The surface this binder covers is a stretch of helices and neighbouring loops on D,D-heptose 1,7-bisphosphate phosphatase from Planctomycetota. Leucine, proline and alanine supply nonpolar surface, with polar and charged residues among them. The binder is a 64-residue minibinder that meets this patch mainly through three strands.

Target sequence: MTRPAVFLDRDDTLIANAELPDEAFSGKWGDLADPAQVRLLPRVDTACLELRRAGFLLVVITNQGSVARGGATIADVEATNARVAELLPDPDRPGSSLLERTYYCPYHPTGVVEPYNVEHPWRKPQPGMILAATSDLSLDLATSWMIGDAERDVEAGQRAGIDPARCIRVGPNGTLPDLAAVAARILRSP

Starting binder: RDKRPMPELLREARRDYAAYLAARGIDATDIAVEPVILNGRLSWYLVSYRAAGRTKFDYVRVKN

A model of the two together, with the target as the first chain:
């Protein structure tokens, strides 16, 4: 009936962003717009495959305030998201991605581009995207996880009702270094 | 499980949230509540309101 999920932040969780040189961005630093600049972080493909094979739906939950700031268009966000999915093919389902669905929030209240320069219920740390995915895909939040590189990711997961022990921050400020370490943790205690 | 009609539940949630904002000294208008239904069950209220010239949002868990 319901399915477990791993909710995944995009930038600095699945793909390189903060470490990219200024030339990778067409606008402001960090506002990724060019799908040719999308690069998976190490072992993300292996980790996603193992999680998918363990029965988790993989759902991307990403703030893309770059649209509100003018650093990327909606088309750019969709193209970069499509490139991430393309880089994660499912060998068990040819033609399909390991990523089940991608949700993004183009809104940011301090941006400059109308109509995106407003508050929105999808913007993390609000849980709106996670709740939308749960409704759309019939997910079981009690057995699901939220993984991201920022405190807003952990908070969005907790606000959605995911067990705090299953909301994990990765990266230099996280409790685990990367998605591969998280996948190992998940698979030892599913 | 609360069996009251949805419009009654939403009105109660709006009144409760309005009282919450008033207790915090927030001068809010246009308080609206939408249901969030997960797997066939009313699970959350999504509240919106106007304050300080902006629309604000909050998710409130439905009490059992």
């Amino acid at each position: 009936m319901t399915r477990p999920a791993v909710f995944l932040d995009r930038d600095d969780t699945l793909i390189a962003n903060a470490e990219l040189p200024d030339e990778a961005f067409s606008g402001k630093w960090g506002d990724l717009a060019d799908p040719a600049q999308v690069r998976l972080l190490p072992r993300v493909d292996t980790a996603c495959l193992e999680l998918r094979r363990a029965g988790f739906l993989l759902v991307v939950i990403t703030n893309q305030g770059s649209v509100a700031r003018g650093g990327a268009t909606i088309a750019d966000v969709e193209a970069t998201n499509a490139r991430v999915a393309e880089l994660l093919p499912d060998p068990d389902r040819p033609g399909s991605s390991l990523l089940e669905r991608t949700y993004y929030c183009p809104y940011h209240p301090t941006g400059v581009v109308e109509p995106y320069n407003v508050e929105h219920p999808w913007r993390k740390p609000q849980p709106g995207m996670i709740l939308a995915a749960t409704s759309d895909l019939s997910l079981d939040l009690a057995t699901s996880w939220m993984i991201g590189d920022a405190e807003r990711d952990v908070e969005a997961g907790q606000r959605a009702g995911i067990d705090p022990a299953r909301c994990i921050r990765v990266g230099p400020n996280g409790t685990l270094p990367d998605l591969a370490a998280v996948a190992a943790r998940i698979l030892r205690s599913p | 499980r609360d069996k009251r009609p949805m419009p009654e539940l939403l009105r109660e949630a709006r009144r409760d949230y309005a009282a919450y904002l008033a207790a915090r000294g927030i001068d809010a208008t246009d308080i609206a509540v939408e249901p969030v239904i997960l797997n066939g069950r009313l699970s959350w209220y999504l509240v919106s309101y106007r304050a300080a010239g902006r629309t604000k949002f909050d998710y409130v868990r439905v009490k059992n």

At the outset, the binder's third strand lays Phe57 against the target's Glu119, His120 and Pro121, and Tyr59 against a patch running from Pro121 to Leu131. Binder Trp44 also meets Leu131, while binder Leu38 rests on the target's Thr134 and Ser135.

None of these binders was made or tested; the structures and the effects on binding are all predictions. Each variant is built on the best design so far and compared with it.

## A ring at position 38

What does Leu38Phe do on the binder's first strand? The variant is predicted to bind worse. Leucine fits against the target's helical Thr134 and Ser135, whereas with phenylalanine the binder cannot be placed reliably. Both side chains are hydrophobic, so the ring's size or shape may be the difficulty. Leucine stays.

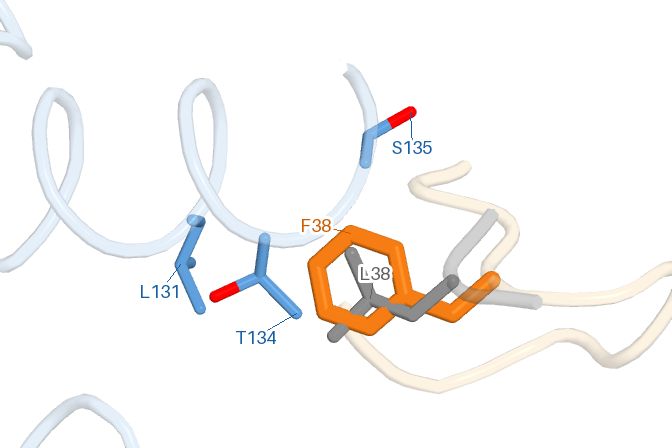
Leu38Phe beside Leu131, Thr134 and Ser135, with the old side chain in gray, the new one in orange and target residues in blue. In every panel, a dashed line is a polar contact in that particular model; some don't hold up in repeat predictions, and the text doesn't count them.

## Glutamine at position 61

How does Arg61Gln, which removes a charge from the third strand, affect the design? It is predicted to boost binding. Arginine only grazes the target's Ala160 and Gly161, and glutamine makes no lasting contact, so the contacts do not explain the gain. This variant becomes the best design so far.

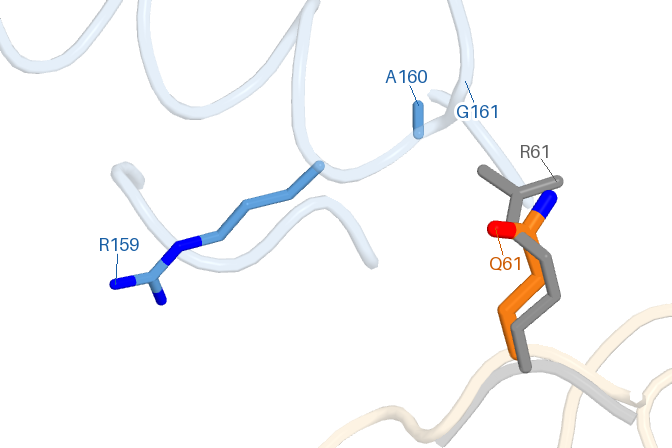
Arg61Gln near the target's Arg159, Ala160 and Gly161.

## Changes across two strands

What happens with Trp44Phe, Leu46Arg and Asp58Glu together? Predicted binding is much stronger, and all three are carried forward.

On the second strand, phenylalanine covers the target's Leu131 and Ala160 as tryptophan did, and arginine takes over leucine's contact with target Pro121. On the third, glutamate skims target Gln126 just as aspartate did. The smaller ring may suit its nonpolar partners better, but the partners are unchanged and no single mutation can take the credit.

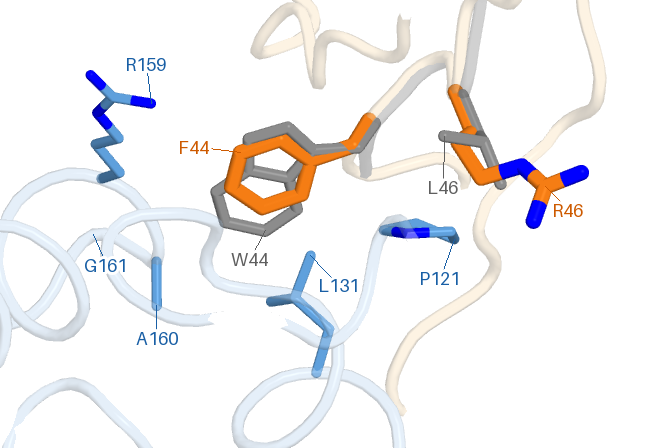
Trp44Phe and Leu46Arg with the target's Pro121, Leu131 and Ala160.

## Two reversions and a lysine

What comes of combining Arg46Leu, Thr55Lys and Gln61Arg? This variant is predicted to bind better and becomes the best design so far.

The restored Leu46 touches target Pro121 more lightly than arginine did, and the restored Arg61 brushes target Gln158 and Gly161, where glutamine had no consistent partner. Lys55, like the threonine it replaces on the third strand, only just reaches target Glu119. Attraction between those opposite charges could help, although this combination does not isolate it.

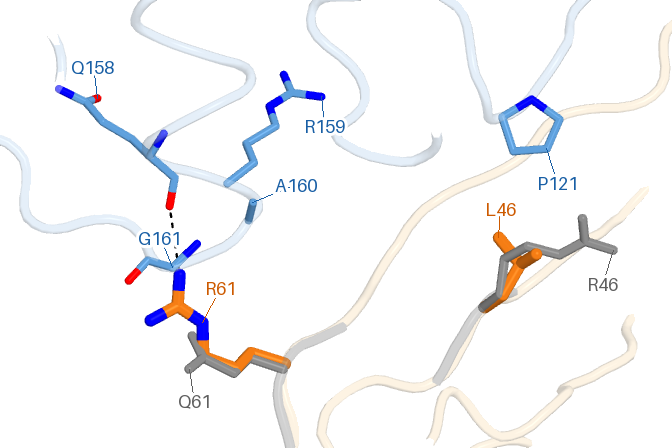
Arg46Leu and Gln61Arg with the target's Pro121, Gln158 and Gly161.

## Polar groups at 44 and 57

How does the binder respond to Phe44Asn, Phe57Ser and Arg61Lys? Predicted binding is far weaker, and the mutations are dropped.

Binder Phe44 had covered target Leu131 and Ala160, while Phe57 lay along the target loop from Glu119 to Pro121. The variant has no dependable bound position. Replacing two rings with small polar groups probably matters more than changing the lightly engaged Arg61.

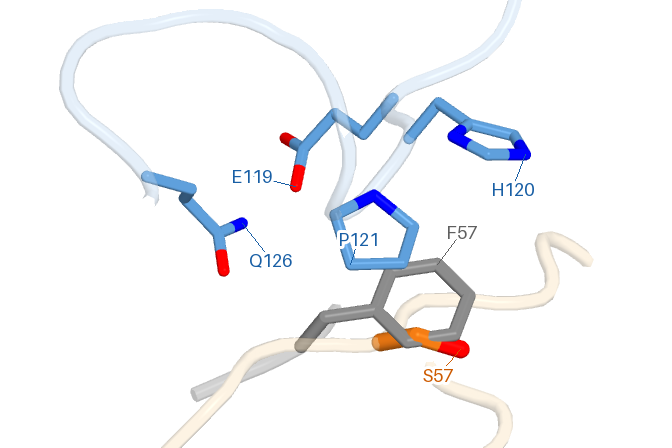
Phe57Ser beside the target's Glu119, His120, Pro121 and Gln126.

## Positions 46, 55 and 59

Where do Leu46Ile, Lys55Glu and Tyr59Gln lead? Together they are predicted to be highly damaging, and none is kept.

Binder Tyr59 had spanned the target's Pro121, Pro127, Gly128 and Leu131, a broad surface that glutamine is unlikely to cover as well. Glu55 would put a negative charge near target Glu119, and isoleucine shifts the branching beside Pro121. The variant's placement is uncertain, so these explanations remain inferences.

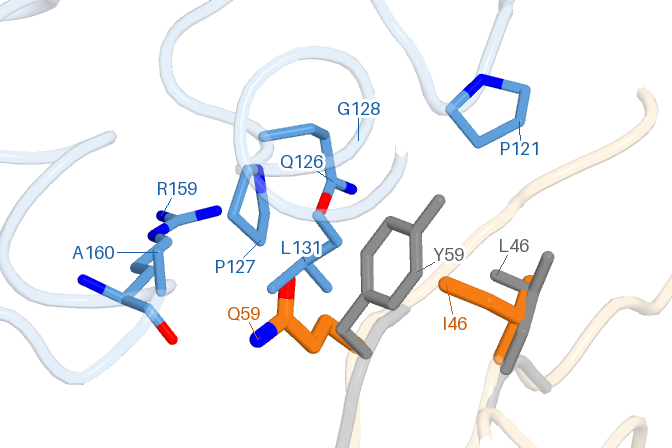
Tyr59Gln and Leu46Ile, overlaid on the earlier design's pose, with the target's Pro121, Pro127, Gly128 and Leu131.

## A tryptophan and two amides

What is the effect of Leu38Trp, Phe44Gln and Arg61Asn? The variant is predicted to bind much worse and is set aside.

No clear bound arrangement emerges. Tryptophan may be too bulky for leucine's place against target Thr134 and Ser135, echoing Leu38Phe. Glutamine also offers target Leu131 and Ala160 less nonpolar surface than phenylalanine, while binder position 61 had little contact to lose.

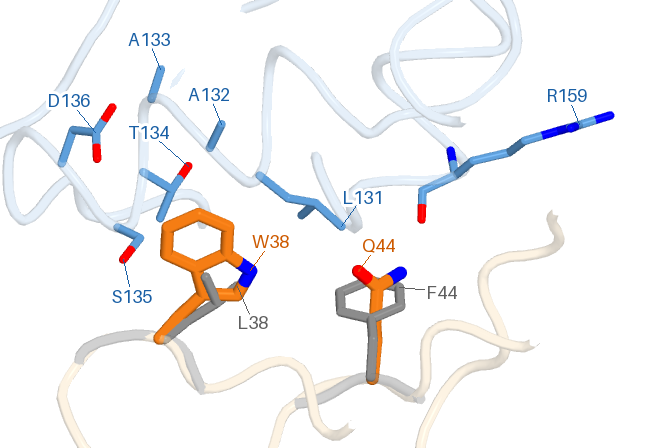
Leu38Trp and Phe44Gln, superimposed on the earlier design's pose, near the target's Leu131, Thr134, Ser135 and Arg159.

## Along the third strand

What do Lys56Tyr, Phe57Ser and Arg61Gln do as a set? They are predicted to diminish binding sharply and are not retained.

Binder Lys56 had formed a salt bridge with target Glu119, which neutral tyrosine cannot reproduce. Serine could in principle keep Phe57's backbone hydrogen bond to target Gln126, but it has no ring to lay against the loop. Those neighbouring losses may explain why the binder finds no convincing position, even with the once favorable Arg61Gln.

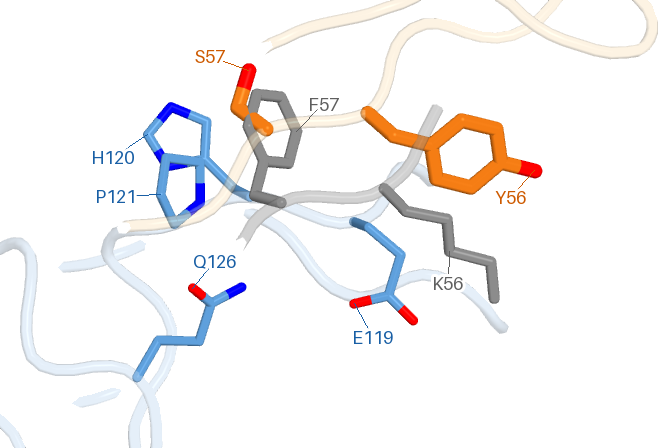
Phe57Ser and Lys56Tyr with the target's Glu119, His120, Pro121 and Gln126.

## Arginine in the helix

Does Ala18Arg, in the binder's first helix, make a difference? Predicted binding is about the same. Neither side chain makes sustained contact with the target, which probably explains why the extra length and charge matter so little. The best design so far keeps alanine.

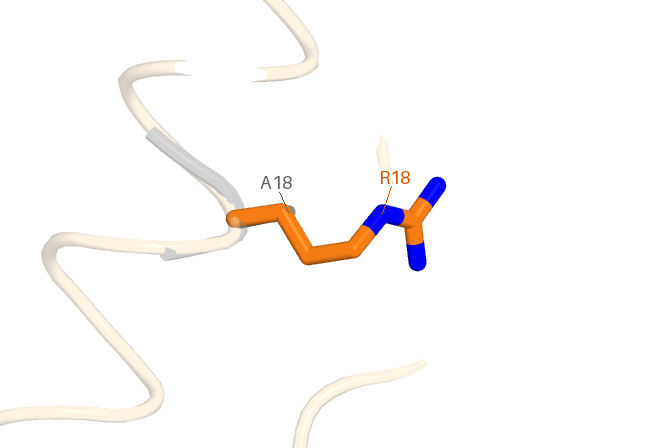
Ala18Arg, with no target residue close enough to be drawn.

## A charge at position 38

What about Leu38Arg alone? It is predicted to be very damaging, so leucine remains. The compact contact with target Thr134 and Ser135 gives way to a complex that cannot be modelled with confidence. Although those target residues have polar side chains, the site also lies near target Leu131, Leu139 and Leu141, and may be too nonpolar for a long, charged group.

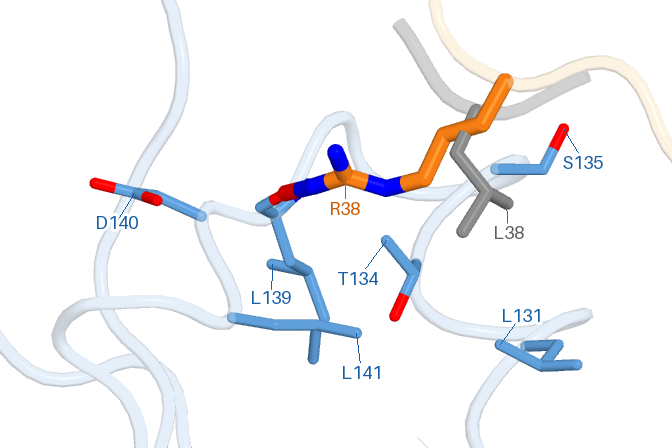
Leu38Arg among the target's Leu131, Thr134, Ser135, Leu139 and Leu141.

## One mutation per strand

How do Leu38Glu, Phe44His and Lys56Arg fare? Predicted binding is much weaker, and the set is discarded.

Arginine could in principle preserve the salt bridge to target Glu119, but the binder's position is too uncertain to tell. Likelier causes are the charge replacing leucine against target Thr134 and Ser135, and the more polar ring facing target Leu131 and Ala160.

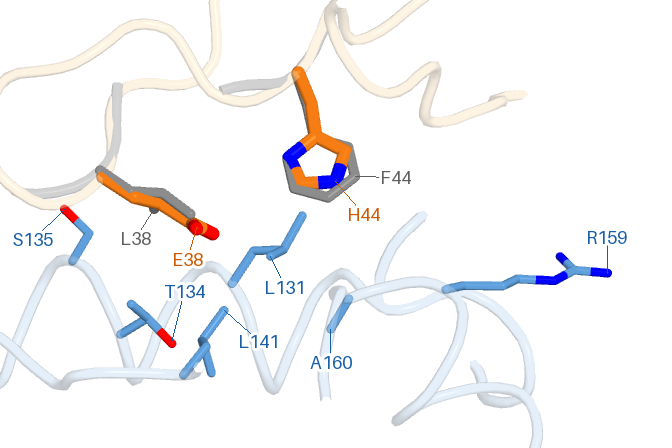
Leu38Glu and Phe44His, laid onto the earlier design's pose, with the target's Leu131, Thr134, Ser135 and Ala160.

## A lysine and two prolines

What follows from Phe44Lys, Arg54Pro and Glu58Pro? This variant is predicted to bind far worse and goes no further.

It has no well-defined position on the target. Lysine brings a charge to the nonpolar patch that Phe44 covered. Binder Arg54 had hydrogen-bonded to the backbone of target Pro109, while Glu58 merely grazed target Gln126. Proline lacks a backbone amide hydrogen and fits poorly in strands, so two of them may also distort the binder itself.

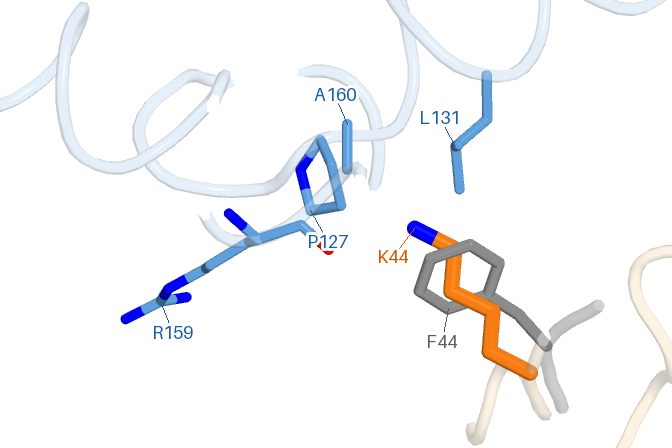
Phe44Lys, placed on the earlier design's pose, near the target's Pro127, Leu131, Arg159 and Ala160.

## A ring at position 46

How does Leu46Phe play out on the second strand? It is predicted to diminish binding, and leucine is retained. Phenylalanine rests against target Pro121, which leucine only brushes, so the contacts alone do not account for the decline. The ring might crowd its neighbours on the binder, offsetting the added contact.

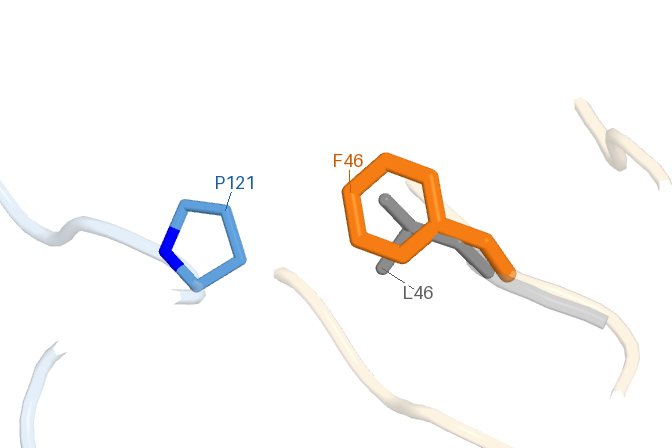
Leu46Phe beside the target's Pro121.

## Lysine at position 61

What does Arg61Lys do by itself? It is predicted to be tolerated, with essentially no change, so arginine stays. Lysine keeps the positive charge and a faint touch on target Gly161, losing only the marginal contact with Gln158. This suggests that the earlier Phe44Asn, Phe57Ser and Arg61Lys variant suffers mainly from one or both ring replacements.

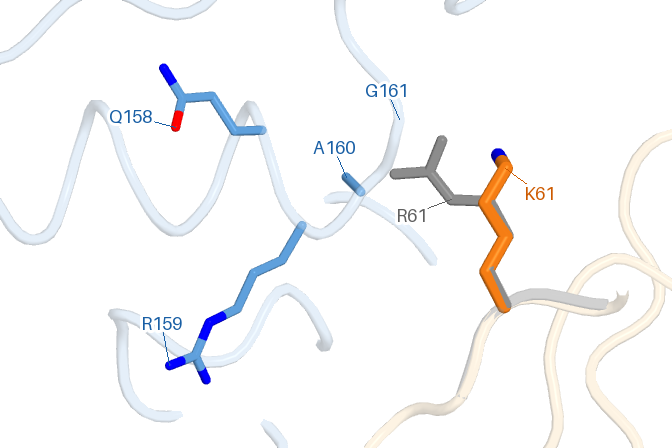
Arg61Lys near the target's Gln158, Arg159, Ala160 and Gly161.

## Exchanging aromatic rings

What happens when Phe44Tyr, Phe57Trp and Tyr59His each trade one ring for another? Predicted binding is far weaker, and the existing rings stay.

These binder positions had together covered the target from its Glu119 loop across Leu131 to Ala160, and the variant cannot be seated reliably. An added hydroxyl at 44, more bulk at 57 or a smaller, more polar ring at 59 could each be responsible. Aromatic character alone appears insufficient.

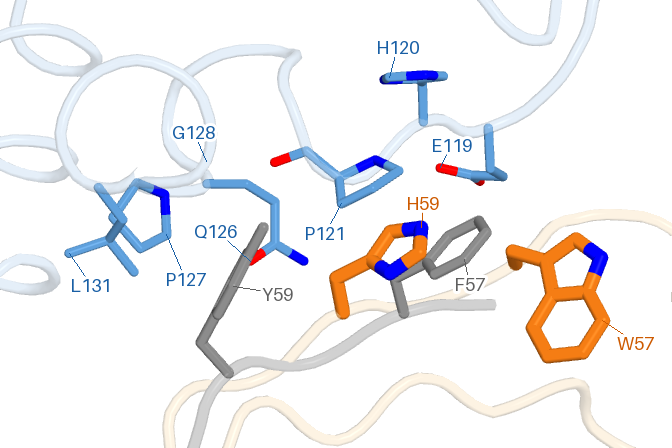
Tyr59His and Phe57Trp, overlaid on the earlier design's pose, with the target's Glu119, His120, Pro121, Pro127 and Leu131.

## Glycine and two reversions

What is the result of Phe44Gly, Lys55Thr and Glu58Asp? The variant is predicted to bind worse and is not adopted.

Glycine gives up the contacts with target Leu131 and Ala160, and binder Tyr59 loses its packing against target Pro121 and Gly128, although binder Arg61 settles onto Gly161. Thr55 still skims target Glu119, and Asp58 grazes target Gln126 and now Arg159. Phe44 may help hold Tyr59 in place, but the reversions could also contribute.

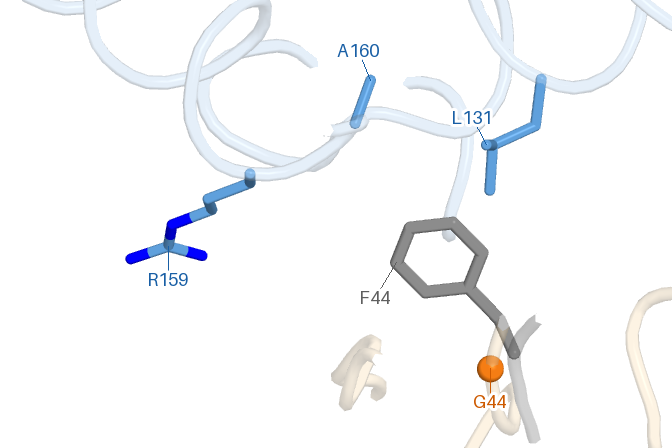
Phe44Gly with the target's Leu131, Arg159 and Ala160.

## What this target wants

The best design overall comes from the Arg46Leu, Thr55Lys and Gln61Arg variant. It differs from the start by Trp44Phe, Thr55Lys and Asp58Glu, and is predicted to bind much better, with a confidently modelled interface.

Final binder: RDKRPMPELLREARRDYAAYLAARGIDATDIAVEPVILNGRLSFYLVSYRAAGRKKFEYVRVKN

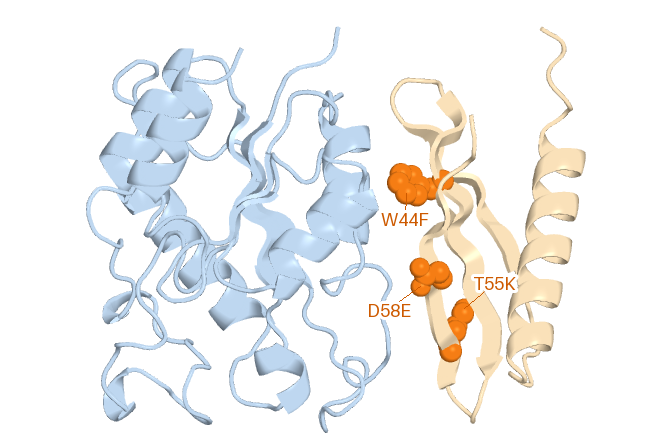
The whole final complex, with the target in pale blue, the binder in pale orange and side chains that differ from the start as orange spheres.

The predictions favor a binder with closely fitted hydrophobic side chains: Leu38 against target Thr134 and Ser135, Phe44 against Leu131 and Ala160, Phe57 along the Glu119 to Pro121 loop, and Tyr59 across Pro121, Pro127, Gly128 and Leu131. The evidence is most direct for Leu38, since the three rings change only in combinations.

Polar contacts surround this core. Binder Lys56 pairs with target Glu119, and Phe57's backbone hydrogen-bonds to target Gln126. Binder Arg54 and Asn39 hydrogen-bond to the target backbone at Pro109 and Leu139 respectively, with Asn39 also resting on target Thr2. Binder Lys55 and Glu58 accompany predicted gains despite little contact, while positions 18 and 61 allow some variation.

The predictions argue against large rings or charges at binder position 38, phenylalanine at 46, and combinations that remove the central rings or put prolines in the third strand. They favor keeping that strand intact, with moderately sized nonpolar groups at the centre and a positive charge beside the target's Glu119.